Student: One glutamate on a helix of the target takes hydrogen bonds from three consecutive residues of the starting nanobody. What are these two proteins?

Tutor: The target is a DUF6173 family protein from Paracoccus, possibly just one domain. That glutamate faces the nanobody's CDR2 loop. Every structure and binding outcome here is a prediction, with no measured affinity behind it.

Student: I'll number each chain sequentially, without antibody numbering.

Target: MPAISPDKAICAEAEQAAMLYAAEEVFNHILGRVKAFQAQLPEDHELGLQLADMGAGQALHVRGMSYKNPNIIEFSGMLNGAQQVLIIQHISQLSFLLIAVPPPADQKPYRIGFGADL

Starting nanobody: QVQLQESGGGSVQAGGSLKLSCAASGRTFGIAVMGWFRQAPGQDREFVATITGSGRTNYADSVKGRFTISRDNAKNTGYLQMNSLKPEDTAVYYCAAAETYSVGTPQPYDYWGQGTQVTVSS

Predicted structure:
């Protein structure tokens, strides 16, 4: 019975590990972009997210992000600043804008904390 | 279902070291984060450290520079190397794990071990 060569076995293990943790890799990239974008926001604006397949004028006021390996990313927040929602996407479906949005009426602009994970 | 089992606890003199292990079994693929918490008698459970699958770590201020968290994803095992131990580190140490990692919202933990006692004598 022919066995997979050691080089092919090592490559297969690396590819399987990459697939198993793919959501984390994508999440880490997006988190870096989110941090940079939030740092450049006007003082009177907060982070918004608009999915490419959403209707025009809709935005999620982002409150949190999460992932579940291998392939799920989630965004939580307030749709149009009012309705609590959770966006759940497979990492192959990601297509969205980060945008600056004014906070909901009579609220301070929100800043997502990236510190301790508790 | 994931089951977590801690080991490596015990008694040590101040200034000493211990290494805790947390073996995960069951449906363990894709654990996003493993963590350590501790609870001394009469006190609330306190965060110690966390590590993600890619190795991103976070520590409580009280243990930074003395404790090191690590994980071996192939073995589904997490570790806490505890150096320069102080009597204040005396507690039951709990391993925790979650399938989801969150930022901007609280991090829930889905699975907990039974705990292992660490006692640091002066």
């Amino acid at each position: 019975m022919p066995a997979i060569s050691p080089d092919k076995a090592i490559c297969a293990e690396a590819e399987q590990a990459a697939m198993l943790y793919a959501a984390e890799e994508v999440f880490n990239h997006i988190l870096g972009r989110v941090k940079a974008f939030q740092a450049q926001l006007p003082e009177d604006h907060e982070l918004g997210l608009q999915l490419a397949d959403m209707g025009a004028g809709q935005a999620l006021h982002v409150r949190g992000m999460s992932y579940k390996n291998p392939n799920i990313i989630e965004f939580s927040g307030m749709l149009n600043g009012a309705q609590q929602v959770l966006i759940i996407q497979h990492i192959s479906q990601l297509s969205f804008l980060l945008i600056a949005v004014p906070p909901p009426a009579d609220q301070k602009p929100y800043r997502i904390g990236f510190g301790a994970d508790l | 279902q994931v089951q977590l089992q801690e080991s490596g606890g015990g008694s040590v003199q101040a200034g000493g070291s211990l290494k805790l292990s947390c073996a995960a079994s069951g449906r363990t693929f894709g654990i996003a984060v493993m963590g350590w918490f501790r609870q001394a008698p009469g006190q609330d459970r306190e965060f110690v450290a966390t590590i993600t699958g890619s190795g991103r770590t976070n520590y409580a201020d009280s243990v930074k520079g003395r404790f090191t968290i690590s994980r071996d994803n192939a073995k589904n095992t997490g570790y806490l190397q505890m150096n320069s131990l102080k009597p204040e580190d005396t507690a039951v140490y709990y391993c925790a794990a979650a399938e989801t990692y969150s930022v901007g919202t609280p991090q829930p933990y889905d699975y907990w071990g039974q705990g292992t006692q660490v006692t640091v004598s002066s």

The first round puts tyrosine in place of the binder's Asn58 and lysine in place of its Ser102. Asn58 rests on the target's Ala116, while Ser102 grazes Met65, Ser66 and Asp117. What happens?

Tutor: Predicted affinity falls sharply. Lys102 meets the target's Ser66, but Tyr58 finds no steady partner. Either substitution could be responsible, and the start remains our working design.

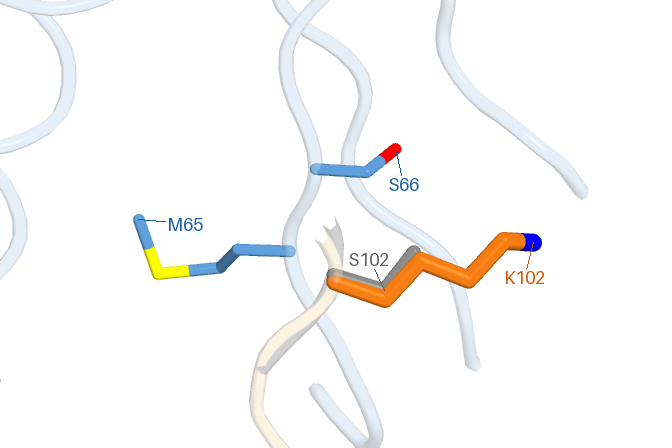
Lysine in place of Ser102 near Met65 and Ser66, with the old side chain gray, the new one orange and target residues blue. Only one of the repeated predictions is pictured each time, with dashes for its possible hydrogen bonds; some don't hold up in repeat predictions, and the text doesn't count them.

Student: What about leucine in place of Ser54, which hydrogen-bonds to the target's Asn28 and that glutamate, Glu24?

Tutor: It ranks better and is kept. Leu54 gives up the side-chain hydrogen bonds, retains the backbone bond to Glu24 and lies against Tyr21, Glu24 and Glu25. Covering the ring and the glutamates' carbon stems probably repays the loss.

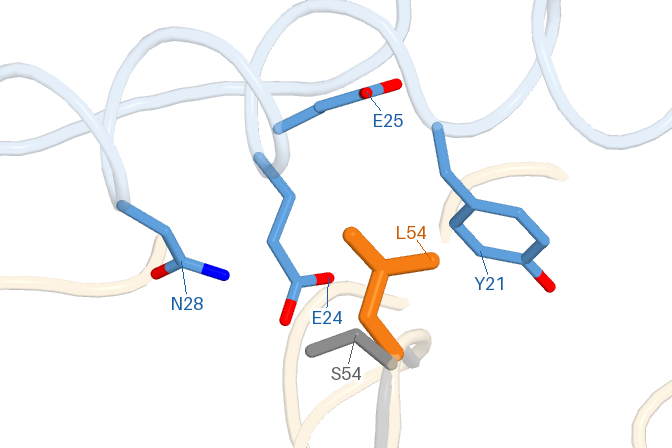
Leucine in place of Ser54, with the target's Tyr21, Glu24, Glu25 and Asn28.

Student: In CDR1, serine in place of Phe29 comes with proline in place of Ala32. Phe29 now only brushes the target's Leu20, and Ala32 contacts Tyr67.

Tutor: The pair is predicted to stabilize the complex, so both carry forward. Ser29 sits against Leu20, Pro32 against Tyr67, and the binder's Gly30 gains a backbone hydrogen bond to Asn69. Proline may steady the loop, though the credit can't be divided.

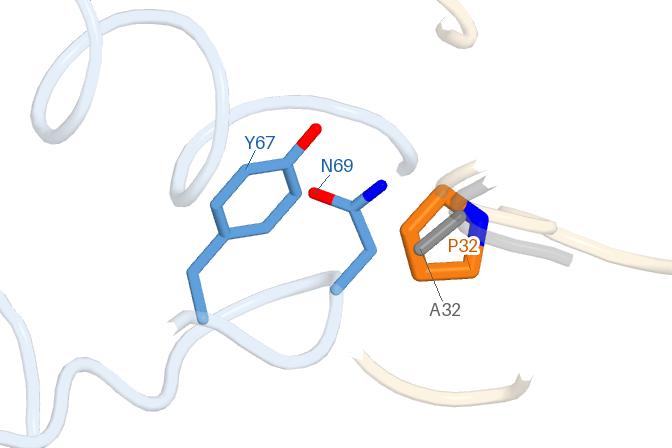
Proline in place of Ala32, with the target's Tyr67 and Asn69.

Student: How about methionine in place of that Gly30, bonded to Asn69, plus isoleucine in place of Leu54 on the target helix?

Tutor: They rank far worse, with no reliable binding arrangement. The loop may need glycine's flexibility, or isoleucine's early branch may fit poorly.

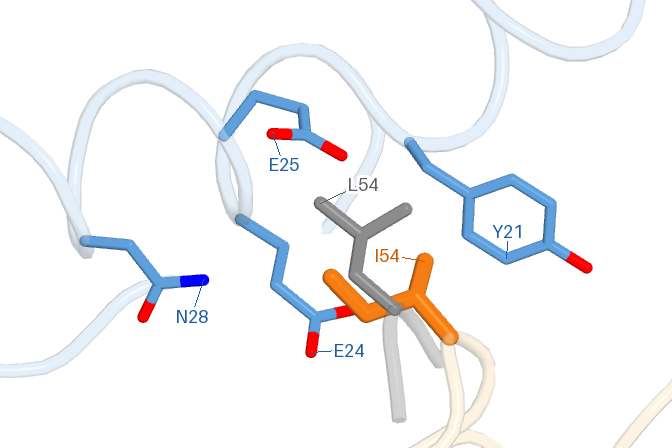
Isoleucine in place of Leu54, with the target's Tyr21, Glu24, Glu25 and Asn28.

Student: In CDR3, Glu99 forms a salt bridge with the target's Lys68, and Ser102 skims Met65 and Ser66. Suppose we have tryptophan in place of Glu99 and methionine in place of Ser102?

Tutor: That underperforms badly in silico. Met102 reaches Ser66, while Trp99 hardly meets Tyr67 or Lys68. Losing the charge pair is a plausible cost, though it isn't isolated.

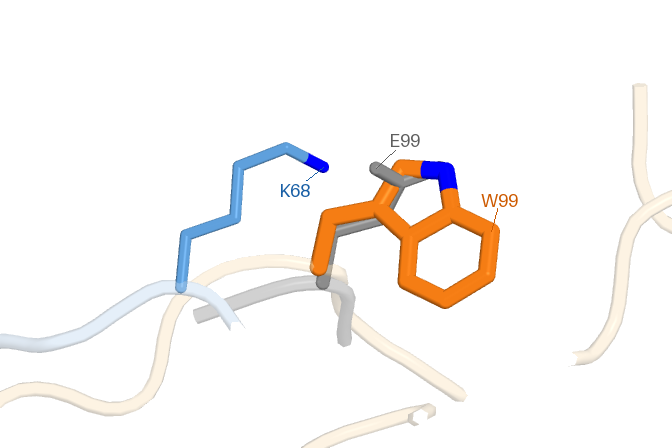
Tryptophan in place of Glu99, with the target's Lys68.

Student: And histidine in place of Gly53, whose backbone bonds to the target's Glu24, with isoleucine in place of the lightly engaged Ser102?

Tutor: Predicted affinity drops steeply, and the nanobody can't be placed with confidence. Histidine might crowd the helix, but isoleucine could also contribute.

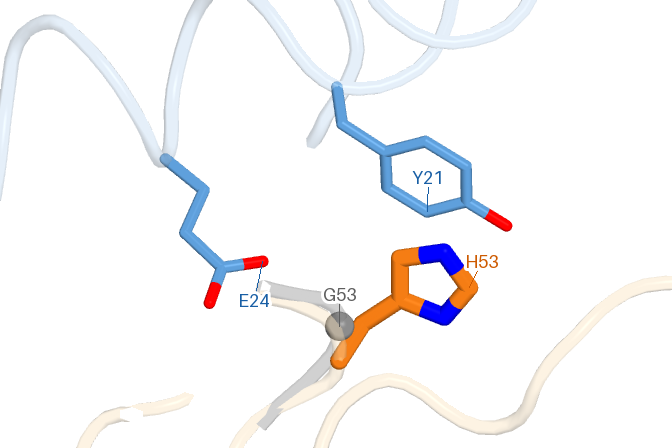
Histidine in place of Gly53, with the target's Tyr21 and Glu24.

Student: Take asparagine in place of Leu54, which covers the target's Tyr21, Glu24 and Glu25.

Tutor: It ranks worse. Asn54 holds on to Glu24 but loses the other two, suggesting that leucine's nonpolar reach matters.

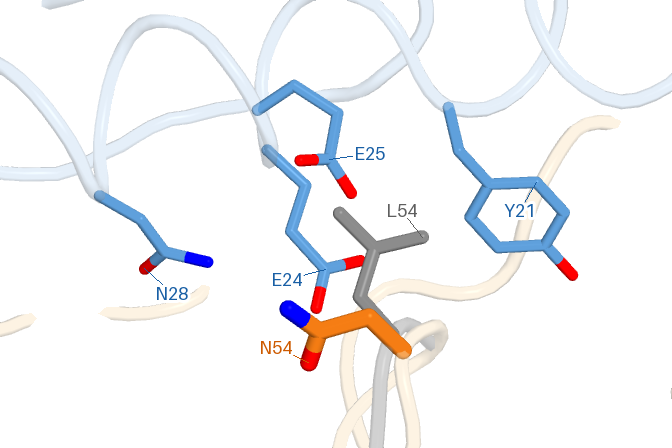
Asparagine in place of Leu54, with the target's Tyr21, Glu24, Glu25 and Asn28.

Student: Next is lysine in place of Tyr101, with glycine in place of Pro106. Tyr101 touches the target's Phe27 and hydrogen-bonds to Asp117 and the Tyr67 backbone; Pro106 has no lasting contact.

Tutor: Predicted affinity rises, and both join the working design. Lys101 keeps only the Tyr67 contacts, while Gly106 bonds to Asp117 through its backbone. The binder's Arg56 and Thr105 also reach Asn28 and Arg63, respectively. Glycine offers a backbone NH that proline lacks, which may help, but lysine's share is unknown.

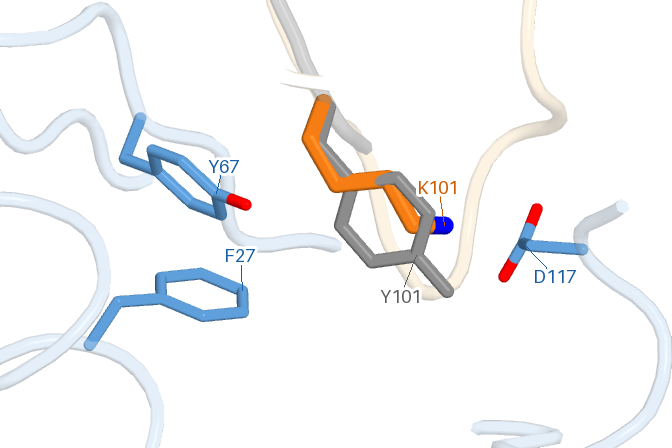
Lysine in place of Tyr101, with the target's Phe27, Tyr67 and Asp117.

Student: What of serine in place of Ile31 and tryptophan in place of Val103? Ile31 grazes the target's Tyr21 and Asn69. Val103 nestles against its Phe27, Leu31 and Phe114, pairing backbones with Met65.

Tutor: The pair is predicted to destabilize the complex severely. Ser31 bonds to Tyr21 and Trp103 reaches farther, including Val34 and Ile112, yet CDR1 loses its hold on Asn69 and Tyr67. Either change may shift the nanobody's seating.

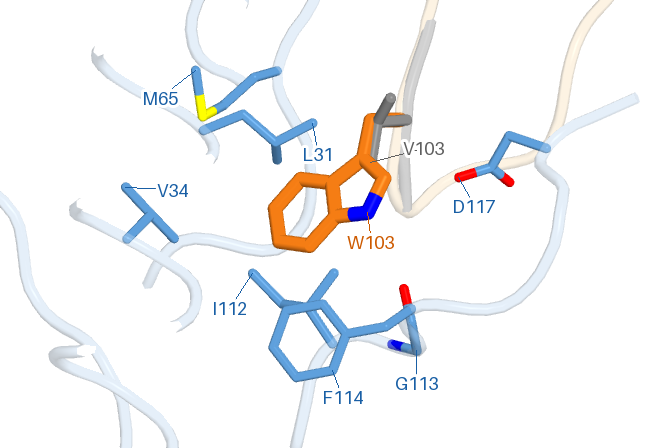
Tryptophan in place of Val103, with target residues including Leu31, Val34, Met65, Ile112 and Phe114.

Student: Then comes asparagine in place of both Gly106, bonded to the target's Asp117, and Gln107, which lies on Leu118.

Tutor: This underperforms in silico. Asn106 has no steady contact, and the shorter Asn107 scarcely reaches Leu118. The loop's grip on the target's tail probably loosens.

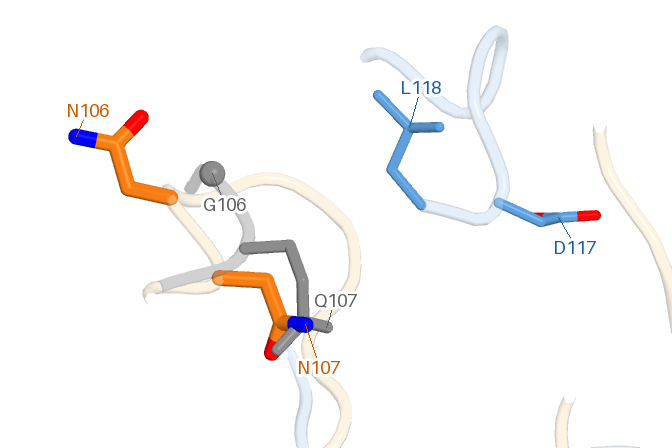
Asparagine in place of Gly106 and Gln107, with the target's Asp117 and Leu118.

Student: What does proline in place of Val103 do, given valine's hydrophobic contacts and backbone pairing?

Tutor: It ranks much worse. Pro103 touches the target's Met65 and Leu118, but the pairing and the Phe27, Leu31 and Phe114 contacts vanish. Proline's missing NH and constrained backbone likely disrupt the strand-like fit.

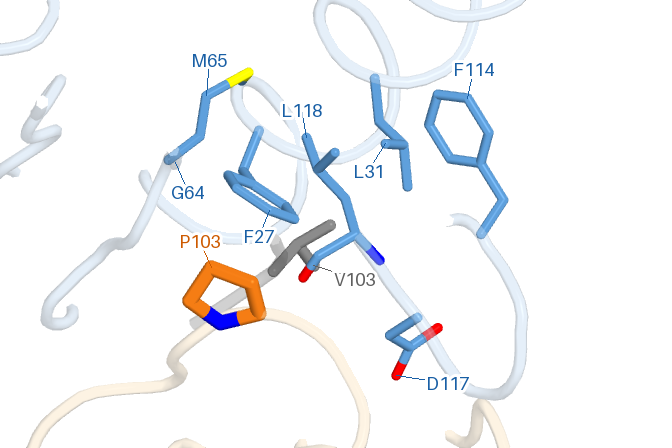
Proline in place of Val103, with target residues including Phe27, Leu31, Met65, Phe114 and Leu118.

Student: And glutamate in place of Leu54, against the target's Tyr21, Glu24 and Glu25?

Tutor: Predicted affinity plunges, and no dependable arrangement emerges. Repulsion from the two target glutamates is the likely cause.

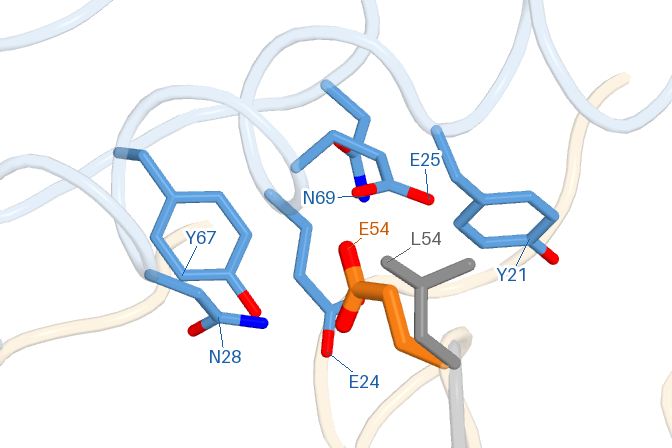
Glutamate in place of Leu54, overlaid on the working design's pose near the target's Tyr21, Glu24 and Glu25.

Student: Consider arginine in place of Pro32, which rests on the target's Tyr67, and tyrosine in place of Leu54 on the helix.

Tutor: Together they rank far worse, leaving the placement uncertain. Both add bulk, so either might crowd the interface.

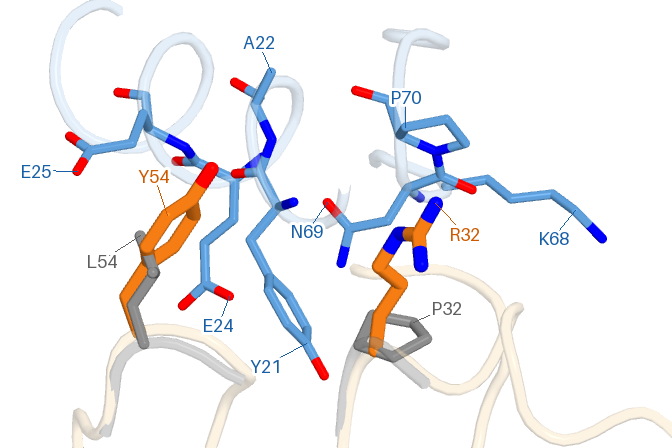
Arginine in place of Pro32 and tyrosine in place of Leu54, overlaid on the working design's pose near the target's Tyr21, Glu24, Lys68 and Asn69.

Student: How does lysine in place of Arg56, which leans on the target's Asn28, fare?

Tutor: Predicted affinity is essentially unchanged, so arginine stays. Lysine only brushes Asn28, suggesting that contact contributes little.

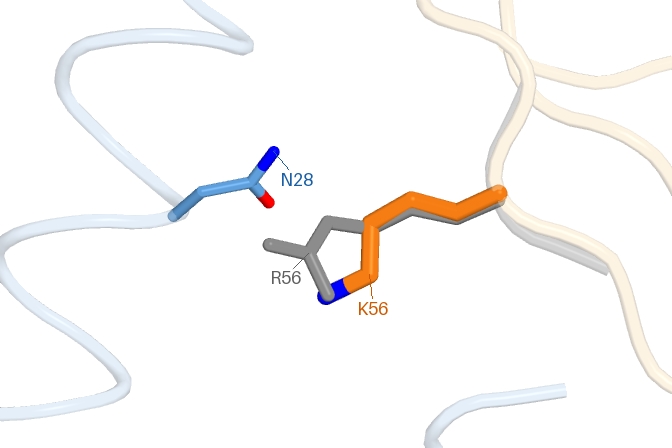
Lysine in place of Arg56, with the target's Asn28.

Student: What about arginine in place of Ile31, which lightly touches the target's Tyr21 and Asn69?

Tutor: It underperforms heavily in silico. Arg31 bonds to Tyr21, but the binder's Gly30, Pro32 and Gly53 lose contacts with Asn69, Tyr67 and Glu24, respectively. The variant with serine here shed the first two as well, so isoleucine may support the loop's shape.

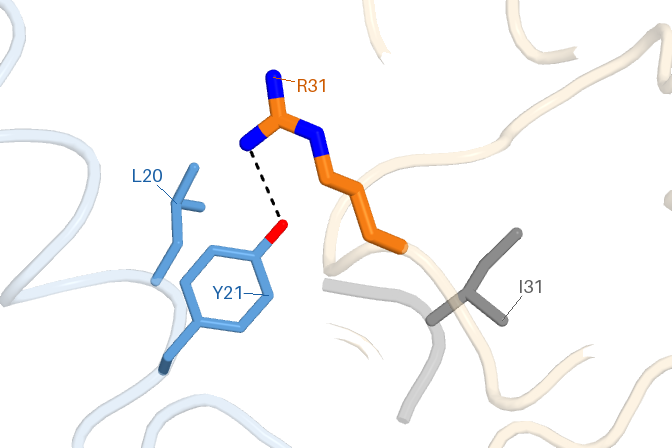
Arginine in place of Ile31, with the target's Leu20 and Tyr21.

Student: Now lysine in place of the loosely touching Ser102 accompanies arginine in place of Val103, on the target's Phe27, Leu31 and Phe114.

Tutor: They are predicted to destabilize the complex greatly. Lys102 meets Ser66. Arg103 gains a salt bridge to Asp117, but leaves Leu31 and Phe114 and approaches the like-charged Lys35. Charge probably suits this patch poorly, although Lys102 may share the blame.

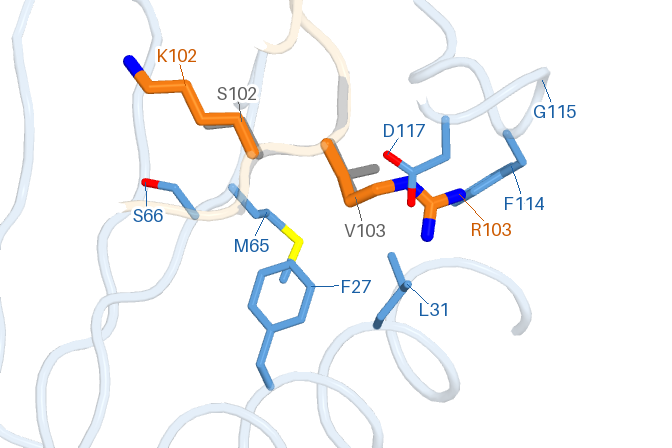
Lysine in place of Ser102 and arginine in place of Val103, with target residues including Phe27, Leu31, Ser66, Phe114 and Asp117.

Student: And threonine in place of Ser102, which grazes the target's Met65, Ser66 and Asp117?

Tutor: It ranks about level, and serine stays. The extra methyl group brings closer contact with Ser66, apparently to little effect.

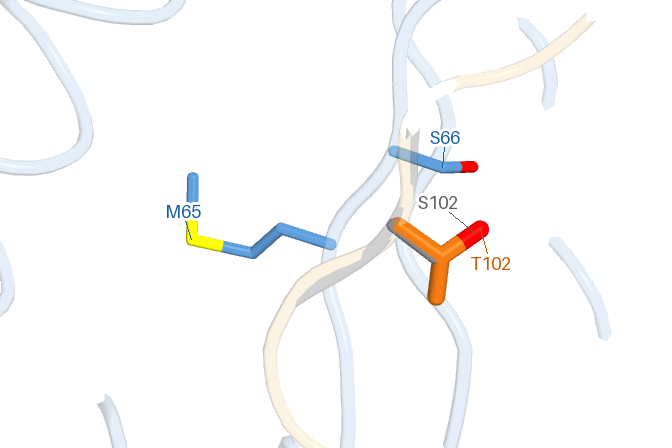
Threonine in place of Ser102, with the target's Met65 and Ser66.

Student: What about aspartate in place of Gly53, bonded to the target's Glu24, with valine in place of Thr105, which touches Arg63?

Tutor: Predicted affinity falls a long way, with no trustworthy placement. Aspartate could crowd and repel Glu24, though valine's effect can't be separated.

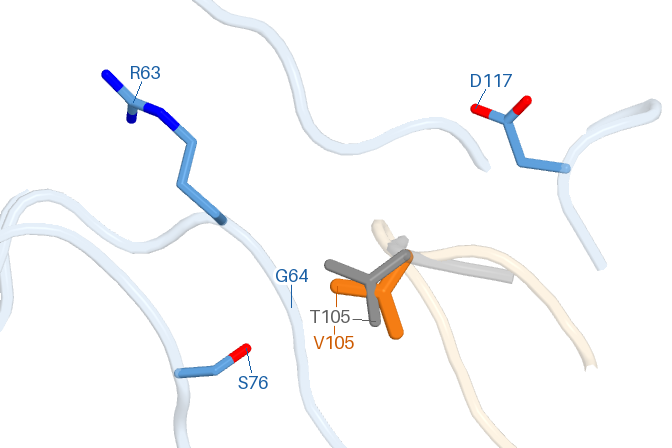
Valine in place of Thr105, with the target's Arg63, Gly64, Ser76 and Asp117.

Student: Which design comes out best overall?

Tutor: The one from round eight, carrying Ser29, Pro32, Leu54, Lys101 and Gly106. It ranks far better than the start, with a confidently predicted interface.

Its sequence is: QVQLQESGGGSVQAGGSLKLSCAASGRTSGIPVMGWFRQAPGQDREFVATITGLGRTNYADSVKGRFTISRDNAKNTGYLQMNSLKPEDTAVYYCAAAETKSVGTGQPYDYWGQGTQVTVSS

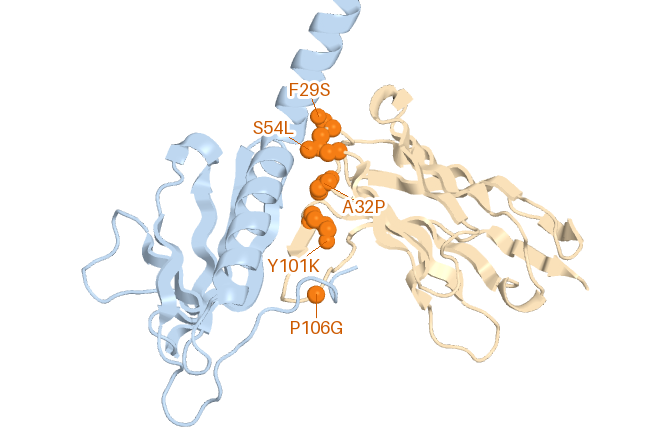
The final complex, with the target pale blue, the binder pale orange and side chains that differ from the start as orange spheres.

Student: So what does this target want from a binder?

Tutor: On the target helix, the predictions favor the binder's Thr52 and Gly53 bonding to Glu24, with nonpolar Leu54 spanning Tyr21 to Glu25. In CDR3, they favor backbone pairing from positions 101 and 103 to the target's Tyr67 and Met65, with compact, hydrophobic Val103 against Phe27, Leu31 and Phe114. Ile31 appears to support CDR1.

Less certainly, since these changed only in pairs, they favor Gly30 and Pro32 by the target's Asn69 and Tyr67, acidic Glu99 opposite Lys68, and Gly106 and Gln107 along Asp117 and Leu118. Binder positions 56 and 102 tolerate conservative swaps.

The predictions argue against negative charge at 54, proline at 103 and arginine at 31, and probably against any side chain at 53 or bulk or charge at 103. A new contact seldom seems worth disturbing the backbone hydrogen bonds around it.